User: The target is the ribosomal subunit interface protein from Phaeodactylibacter.

Target sequence: MKVQVNSTFEVNEYLNGVIEEKVSKLANYSDRITEAEVYLKIGEKRHRQPEDQIVELRLTVPGHTFFAEDHSDAFEKAVAGAADKVKRQLLKYKEQVTNHH

Starting nanobody, numbered sequentially along the chain: QVQLVESGGGMVQPGGSLRLSCAASGFPLSDYYNSWVRRAPGKGPEWVSTITRGGTVINYADSVKGRFTISRDNAKNTLYLQMNSLKPEDTALYYCAARDPSTGETHWGQGTQVTVSS

Folding the sequences together gives this model.
């Protein structure tokens, strides 16, 4: 499974490693994933909040798209949070599909 | 001898396409993070795209999203950049780079010129 990351800044090797660990491994929960898109954003300057690092994650399977967002004081934490939210949605969706025989 | 050699640059009209190649010798690209970086006339370096060692995570600058595609052929030890819907703003010298994530060392190519003008 490939992961596309978009940002206004160059993503360092550590953050790319976290994205690979948390997002690419969502494939362990489904072999139907066709696309994962990660958007890295920084909140507006005037907000001055400690949780101004934003991760949006979109995960696509045939016929369905999962989306989650998380905010943190570090992109690594926000990636983990967004991935966990999508993982829970993915598992719930699989449960619903399996129960409809 | 470690070397990166870019090719495939040239002059093209706005809206056109080019495919850049970066052939590596002396080391396997797949052991490194591979990037394209460009330098427009009168400007500093601008990061364009990165592919990770495993090739599972691909990064694009917002300015090229949806128009450029990075890829790597490990058997040929070659990095590619497919550039579509080219704009005059894409005019630059394009470099490939290979960065060792454990040491921070970077190998650079000489660059290949891309010129987008009518």
């Amino acid at each position: 499974m490939k992961v596309q990351v978009n940002s206004t800044f160059e993503v360092n090797e550590y953050l790319n490693g976290v994205i690979e660990e948390k997002v690419s491994k969502l494939a362990n929960y489904s072999d139907r994933i066709t696309e994962a898109e990660v958007y890295l954003k920084i909140g507006e300057k005037r907000h001055r909040q400690p949780e101004d690092q934003i991760v949006e994650l979109r995960l696509t399977v045939p016929g369905h798209t999962f989306f989650a967002e998380d905010h943190s004081d570090a992109f690594e934490k926000a990636v983990a949070g967004a991935a966990d939210k999508v993982k829970r949605q993915l598992l719930k969706y699989k449960e619903q599909v399996t129960n409809h025989h | 001898q470690v070397q990166l050699v870019e090719s495939g640059g040239g002059m093209v009209q706005p809206g056109g396409s080019l495919r850049l190649s970066c052939a590596a010798s002396g080391f396997p690209l797949s052991d490194y993070y591979n990037s394209w970086v460009r330098r427009a006339p009168g400007k500093g370096p601008e990061w364009v795209s990165t592919i990770t060692r495993g090739g599972t995570v691909i990064n694009y600058a917002d300015s090229v999203k949806g128009r450029f595609t990075i890829s790597r052929d490990n058997a040929k030890n070659t990095l590619y950049l497919q550039m579509n819907s080219l704009k005059p703003e894409d005019t630059a010298l394009y470099y490939c780079a290979a960065r060792d994530p454990s040491t921070g060392e970077t190998h650079w190519g000489q660059g290949t010129q891309v010129t987008v003008s009518s």

Reply: Every structure and every effect on binding here is a computed prediction, not a measurement.

User: What does changing the nanobody's arginine 99 to glycine do?

Reply: It is predicted to be deleterious, so the starting sequence remains the working design. Arg99 in CDR3 forms a salt bridge with Glu13 on a target helix. Glycine has no side chain to pair with that charge, which may be why the mutant cannot be placed reliably on the target.

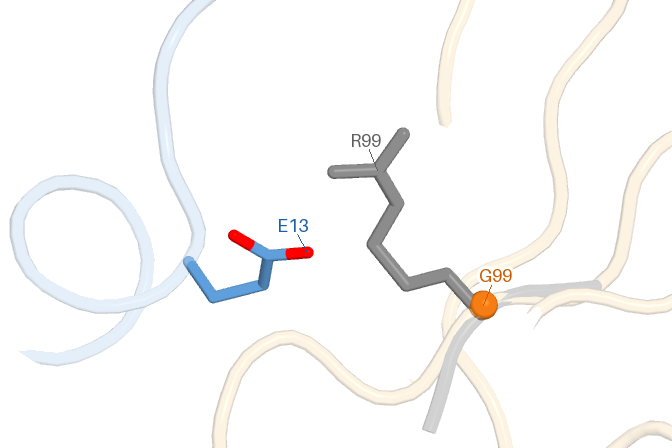
Arginine 99 to glycine near target Glu13, overlaid on the earlier pose, with the old side chain gray, the new residue orange and target residues blue. In every panel, a dashed line is a polar contact in that particular model; the discussion ignores those that don't recur across predictions.

User: And valine 57 to isoleucine, in CDR2?

Reply: This mutant is inferior by the score and is set aside. Val57 rests against Ile19 and Glu20 on the target helix. Isoleucine adds only a methylene group, yet the modelled complex becomes uncertain, suggesting that there is little spare room.

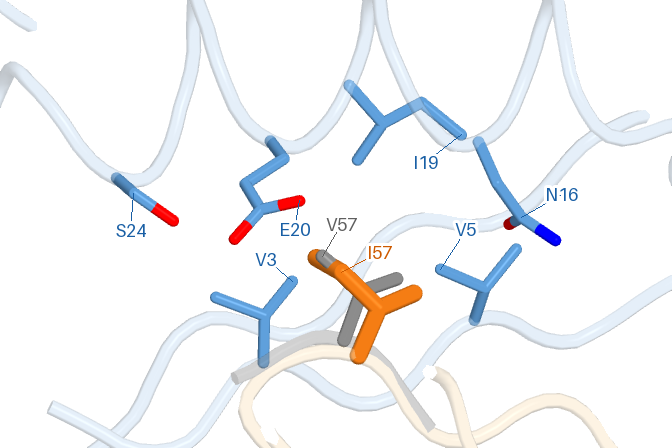
Valine 57 to isoleucine, with target Asn16, Ile19 and Glu20 among the residues shown.

User: What about tyrosine 32 to arginine, in CDR1?

Reply: The substitution is predicted to be beneficial and enters the working design. Neither residue holds a steady contact with the target here, so contacts do not explain the gain. A positive charge might suit the acidic surface around target Glu10 and Glu13 from a distance.

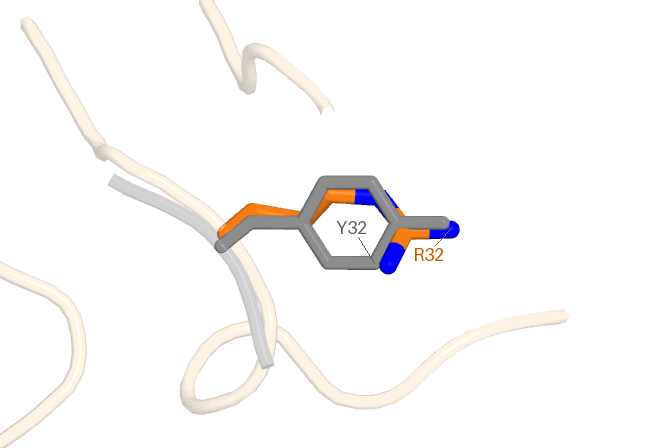
Tyrosine 32 to arginine, with no target residue near enough to draw.

User: How does threonine 56 to methionine fare?

Reply: It is far inferior by the score, and threonine stays. Thr56 in CDR2 pairs its backbone with Val3 on a target strand and also hydrogen-bonds to target Glu20. Methionine is longer and lacks a hydroxyl, and either difference could explain why no dependable binding arrangement emerges.

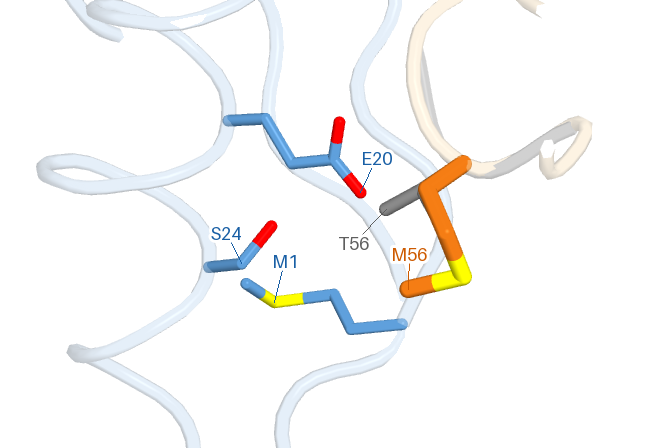
Threonine 56 to methionine, beside target Met1, Glu20 and Ser24.

User: What happens with isoleucine 58 to histidine?

Reply: That is predicted to be strongly deleterious and is not kept. Ile58 in CDR2 makes backbone hydrogen bonds with target Val3 and Val5, as neighbouring strands do in a sheet. The mutant's position is uncertain, but a polar ring may fit poorly beside this pairing.

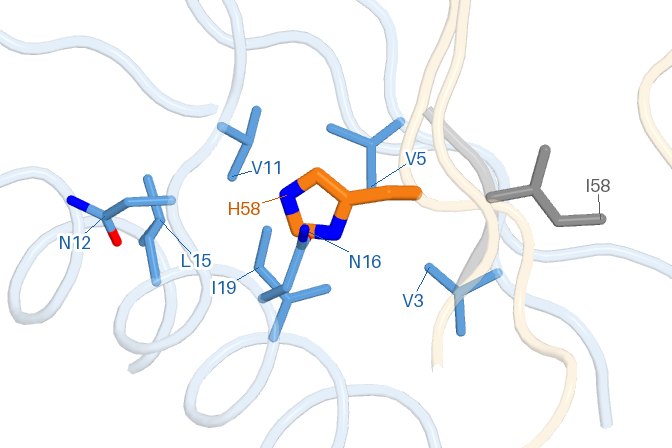
Isoleucine 58 to histidine, overlaid on the earlier pose, with target residues including Val3, Val5 and Ile19.

User: With Arg32 present, what does arginine 99 to glycine do?

Reply: Here the mutant is far inferior by the score, so Arg99 is retained. Glycine again removes the salt bridge to target Glu13 and leaves the complex poorly defined. The arginine in CDR1 apparently cannot make up for it.

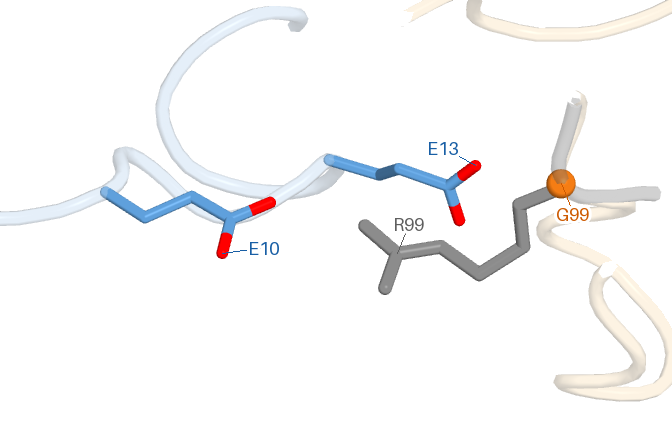
Arginine 99 to glycine, overlaid on the earlier pose near target Glu10 and Glu13.

User: And tyrosine 33 to glutamine, in CDR1?

Reply: This is superior by the score, and Gln33 joins Arg32 in the working design. Tyr33 lies against target Glu13 and Asn16. Glutamine still touches Glu13 and adds hydrogen bonds to target Asn16 and the backbone of Val11. Its flexible amide can both donate and accept hydrogen bonds, which probably suits this polar patch. The gain comes even though the nanobody's Arg99 loses its salt bridge in this model.

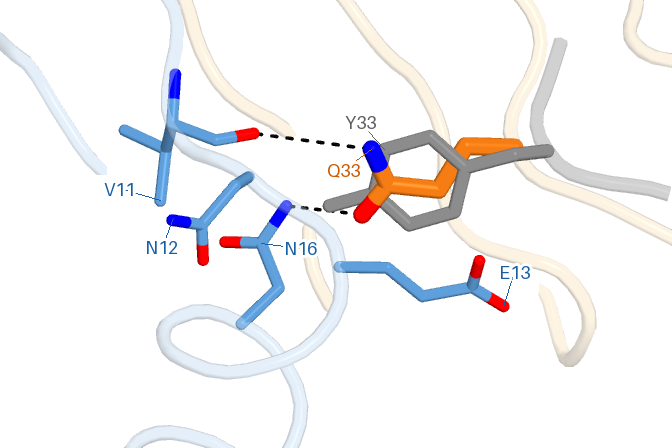
Tyrosine 33 to glutamine, with target Val11, Asn12, Glu13 and Asn16.

User: What is the effect of valine 57 to tyrosine?

Reply: It is predicted to be strongly deleterious, so valine stays. The packing against target Ile19 and Glu20 gives way to an unresolved interface. Together with the isoleucine result, this suggests that the site resists side chains larger than valine.

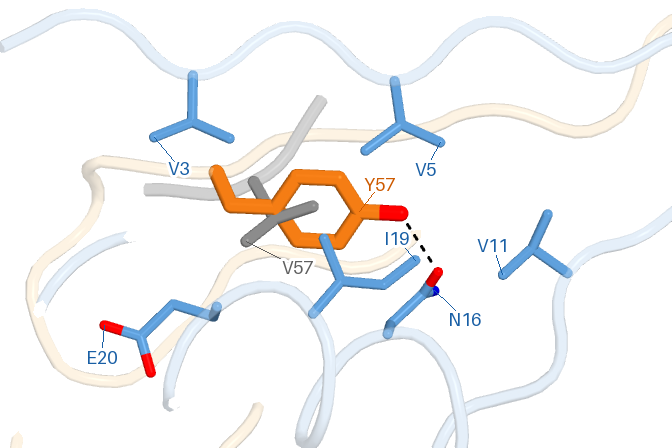
Valine 57 to tyrosine, with target residues including Val3, Ile19 and Glu20.

User: How about glutamine 33 to glutamate?

Reply: By the score it is far inferior, and Gln33 remains. Glutamate has nearly the same shape, but its side chain cannot donate a hydrogen bond to the backbone of target Val11, and it would put a negative charge beside target Glu13. Both explanations are inferences, since the mutant has no trustworthy placement.

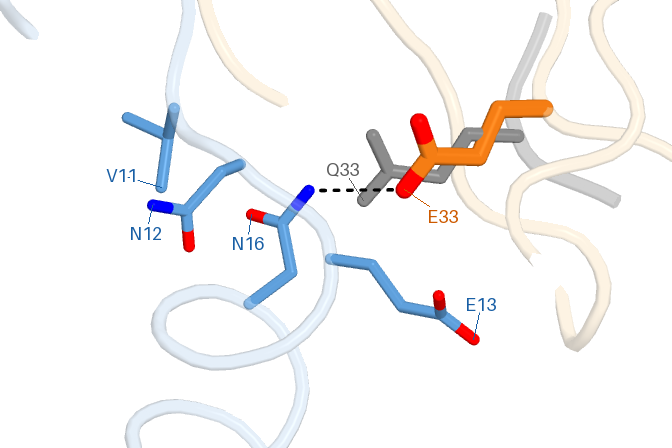
Glutamine 33 to glutamate, near target Val11, Asn12, Glu13 and Asn16.

User: What does returning arginine 32 to tyrosine do?

Reply: The reversal is predicted to be deleterious, so Arg32 is kept. Arginine now grazes target Glu13, whereas tyrosine makes no lasting contact. The nanobody's Pro101 gains packing against Glu13, but its Gln33 loses both that packing and the bond to target Val11, and its Lys65 loses a hydrogen bond to target Tyr39. Arg32 may therefore help partly through how other residues sit.

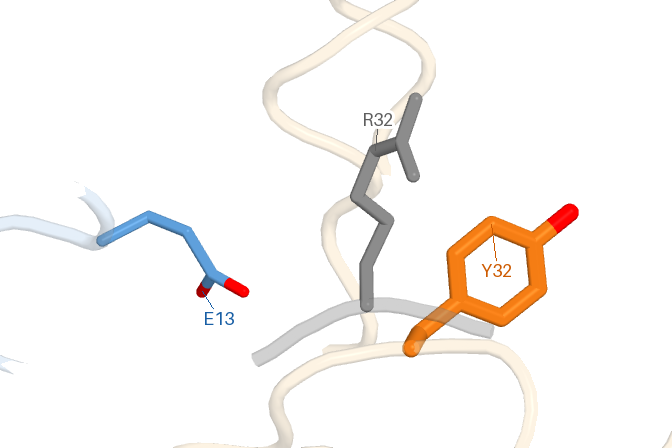
Arginine 32 to tyrosine, with target Glu13.

User: And isoleucine 58 to leucine?

Reply: This mutant is far superior by the score and becomes the working design. Leucine makes the same backbone hydrogen bonds to target Val3 and Val5, while the nanobody's Tyr60 stops resting on target Gln4. These contacts do not explain so large a gain. Moving the side chain's branch one carbon away from the backbone may ease the local fit.

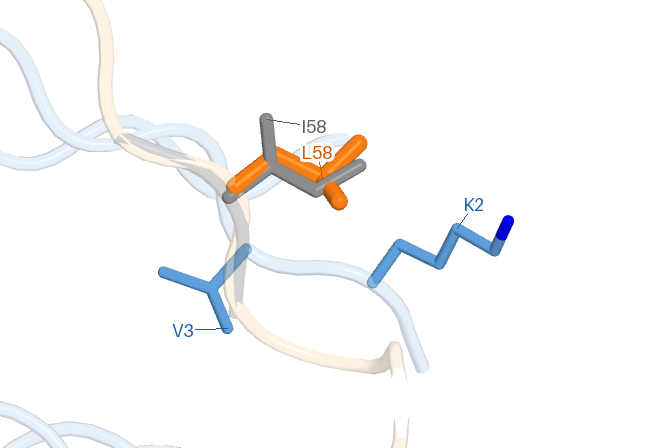
Isoleucine 58 to leucine, beside target Lys2 and Val3.

User: What about threonine 56 to arginine?

Reply: It is predicted to be strongly deleterious and is dropped. Thr56 bonds to target Val3 and Glu20. Arginine could in principle pair with that glutamate, yet no convincing complex results. As with methionine, a long side chain seems a poor replacement for a short one bearing a hydroxyl.

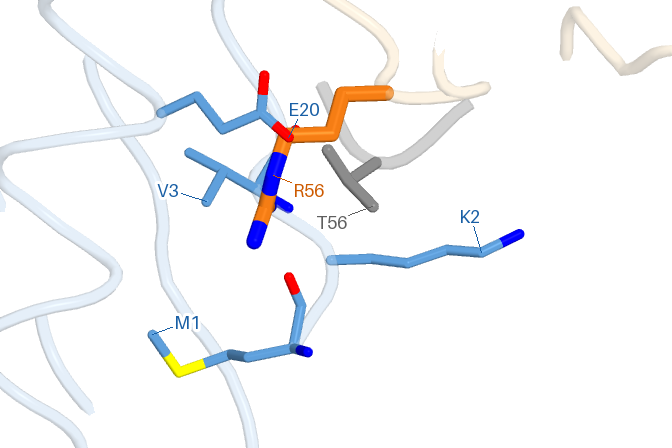
Threonine 56 to arginine, overlaid on the earlier pose with target Met1, Lys2, Val3 and Glu20.

User: With Leu58 in place, how does reverting glutamine 33 to tyrosine fare?

Reply: It is inferior by the score, so glutamine stays. Tyrosine still lies against target Glu13 but gives up the hydrogen bonds to Val11, Glu13 and Asn16. Other nanobody contacts present by now also disappear: the Arg32 salt bridge to target Glu13, the Ser35 hydrogen bond to target Glu10, and the packing of Asn59 against target Val5. Gln33 appears to support a wider network.

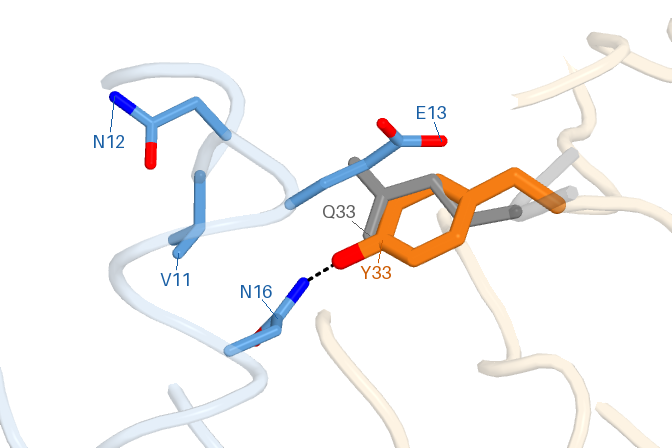
Glutamine 33 to tyrosine, with target Val11, Asn12, Glu13 and Asn16.

User: What happens with glycine 55 to phenylalanine, in CDR2?

Reply: The substitution is predicted to be strongly deleterious and is not adopted. Gly55 only brushes target Lys2, so lost contact hardly explains why the mutant's docking is uncertain. The loop may need a backbone shape that glycine adopts most easily.

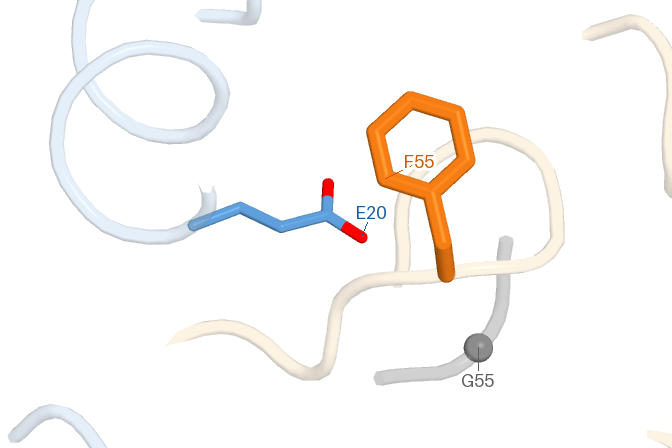
Glycine 55 to phenylalanine, overlaid on the earlier pose with target Glu20.

User: And threonine 50 to valine, also in CDR2?

Reply: That mutant is far inferior by the score, leaving Thr50 in place. Threonine makes only glancing contact with target Glu10 and Asn16, yet with valine the interface is ill-defined. Because the swap replaces a hydroxyl with a similarly sized methyl, polarity probably matters here.

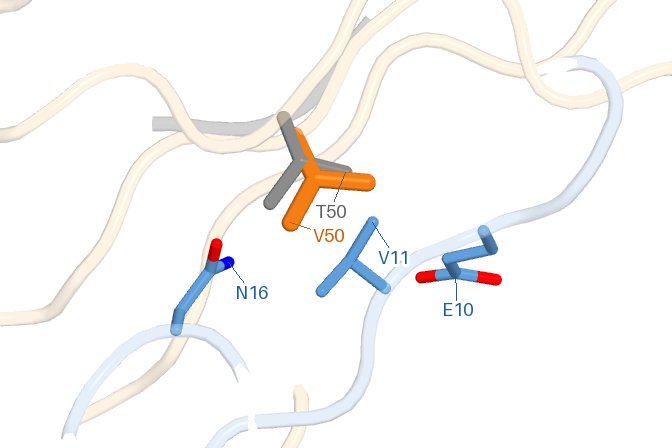
Threonine 50 to valine, overlaid on the earlier pose near target Glu10, Val11 and Asn16.

User: What does glycine 55 to glutamine do?

Reply: It is predicted to be strongly deleterious, and glycine is retained. There is only the faint contact with target Lys2 to lose, but again the nanobody cannot be positioned with confidence. Polar and aromatic replacements both fare badly, which points to backbone geometry or lack of space.

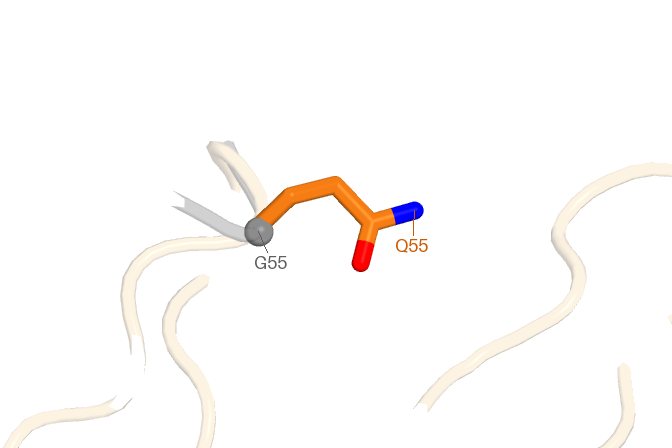
Glycine 55 to glutamine, overlaid on the earlier pose, with no target residue close enough to show.

User: How about leucine 58 to lysine?

Reply: Lysine is far inferior by the score, so Leu58 stays. Its backbone bonds to target Val3 and Val5 persist, and the nanobody's Val57 and Tyr60 gain packing against target Val3 and Gln4, respectively. However, nanobody Thr56 loses its backbone bond to Val3. A positive charge near target Lys2 may disturb the strand pairing. Along with the histidine result, this suggests a preference for an aliphatic side chain.

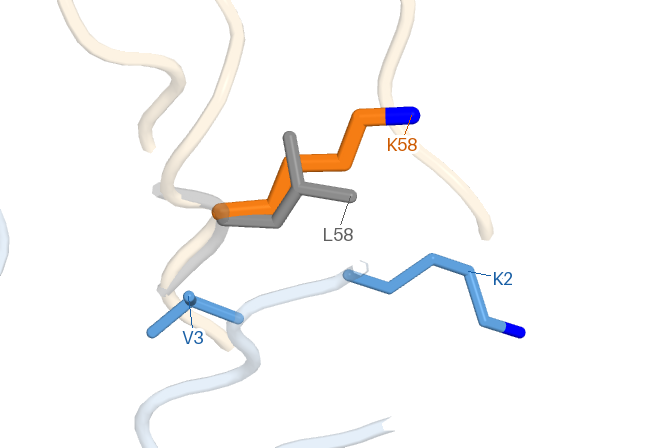
Leucine 58 to lysine, beside target Lys2 and Val3.

User: What is the effect of asparagine 59 to tyrosine?

Reply: It is predicted to be strongly deleterious and is set aside. Asn59 in CDR2 nestles against target Val5 and Val11 and hydrogen-bonds to target Asn16. The mutant has no well-defined binding mode, plausibly because the ring is too large for this spot between strand and helix.

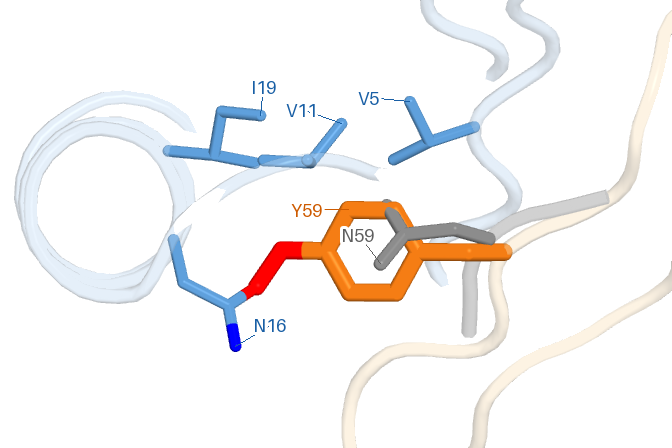
Asparagine 59 to tyrosine, with target Val5, Val11, Asn16 and Ile19.

User: And asparagine 59 to glycine?

Reply: By the score this is also far inferior, and Asn59 remains. Glycine has no side chain to meet target Val5 and Val11 or reach Asn16, and the modelled complex is unreliable. The position seems to need both asparagine's size and its amide.

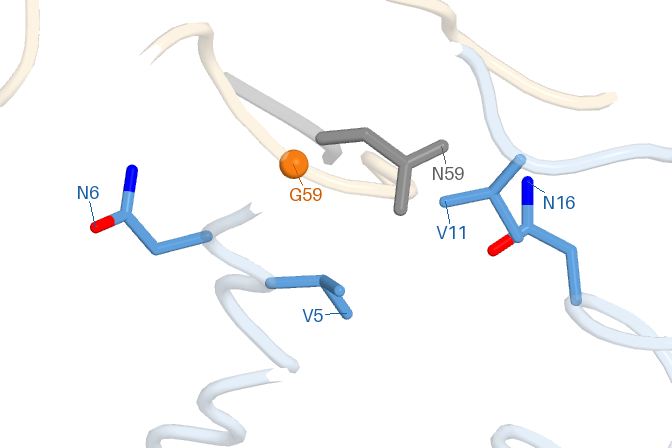
Asparagine 59 to glycine, overlaid on the earlier pose with target Val5, Asn6, Val11 and Asn16.

User: Which design ranks highest overall?

Reply: The working design carrying tyrosine 32 to arginine, tyrosine 33 to glutamine and isoleucine 58 to leucine. It is far superior to the start by the score, and its interface is predicted with confidence.

Its sequence is: QVQLVESGGGMVQPGGSLRLSCAASGFPLSDRQNSWVRRAPGKGPEWVSTITRGGTVLNYADSVKGRFTISRDNAKNTLYLQMNSLKPEDTALYYCAARDPSTGETHWGQGTQVTVSS

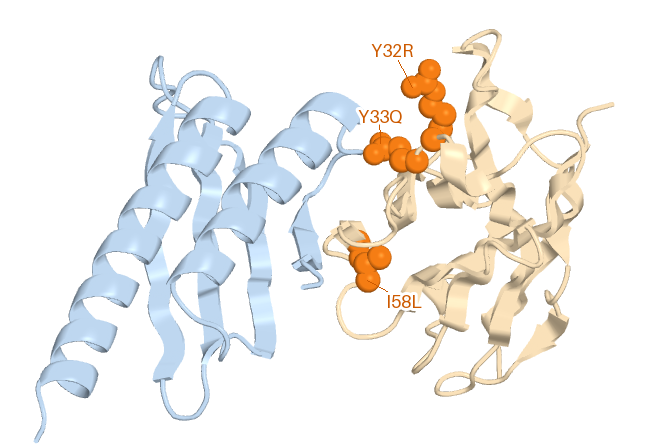
The whole final complex, with the target pale blue, the nanobody pale orange and the side chains that differ from the start as orange spheres.

User: What does this target want from a binder?

Reply: The predictions favor backbone pairing along the target from Val3 to Ser7, supplied by the nanobody's Thr56, Leu58, Tyr60 and Asp62. In CDR2, they favor threonine's small polar side chain at 50 and 56, glycine at 55, a compact valine at 57, leucine over isoleucine at 58, and asparagine at 59 to reach target Asn16.

Around target Glu13, they favor positive charge from the nanobody's Arg32 and Arg99, both salt-bridged to it in the final model, and a neutral amide at 33 that bonds to target Val11 and Asn16. The nanobody's Ser35 and Trp47 meet the target loop around Glu10, and its Lys65 reaches target Glu37 and Tyr39, though no mutant tests these positions.

The predictions disfavor valine at nanobody position 50, added bulk at 55, 56, 57 or 59, histidine or lysine at 58, a negative charge at 33, and glycine at 59 or 99.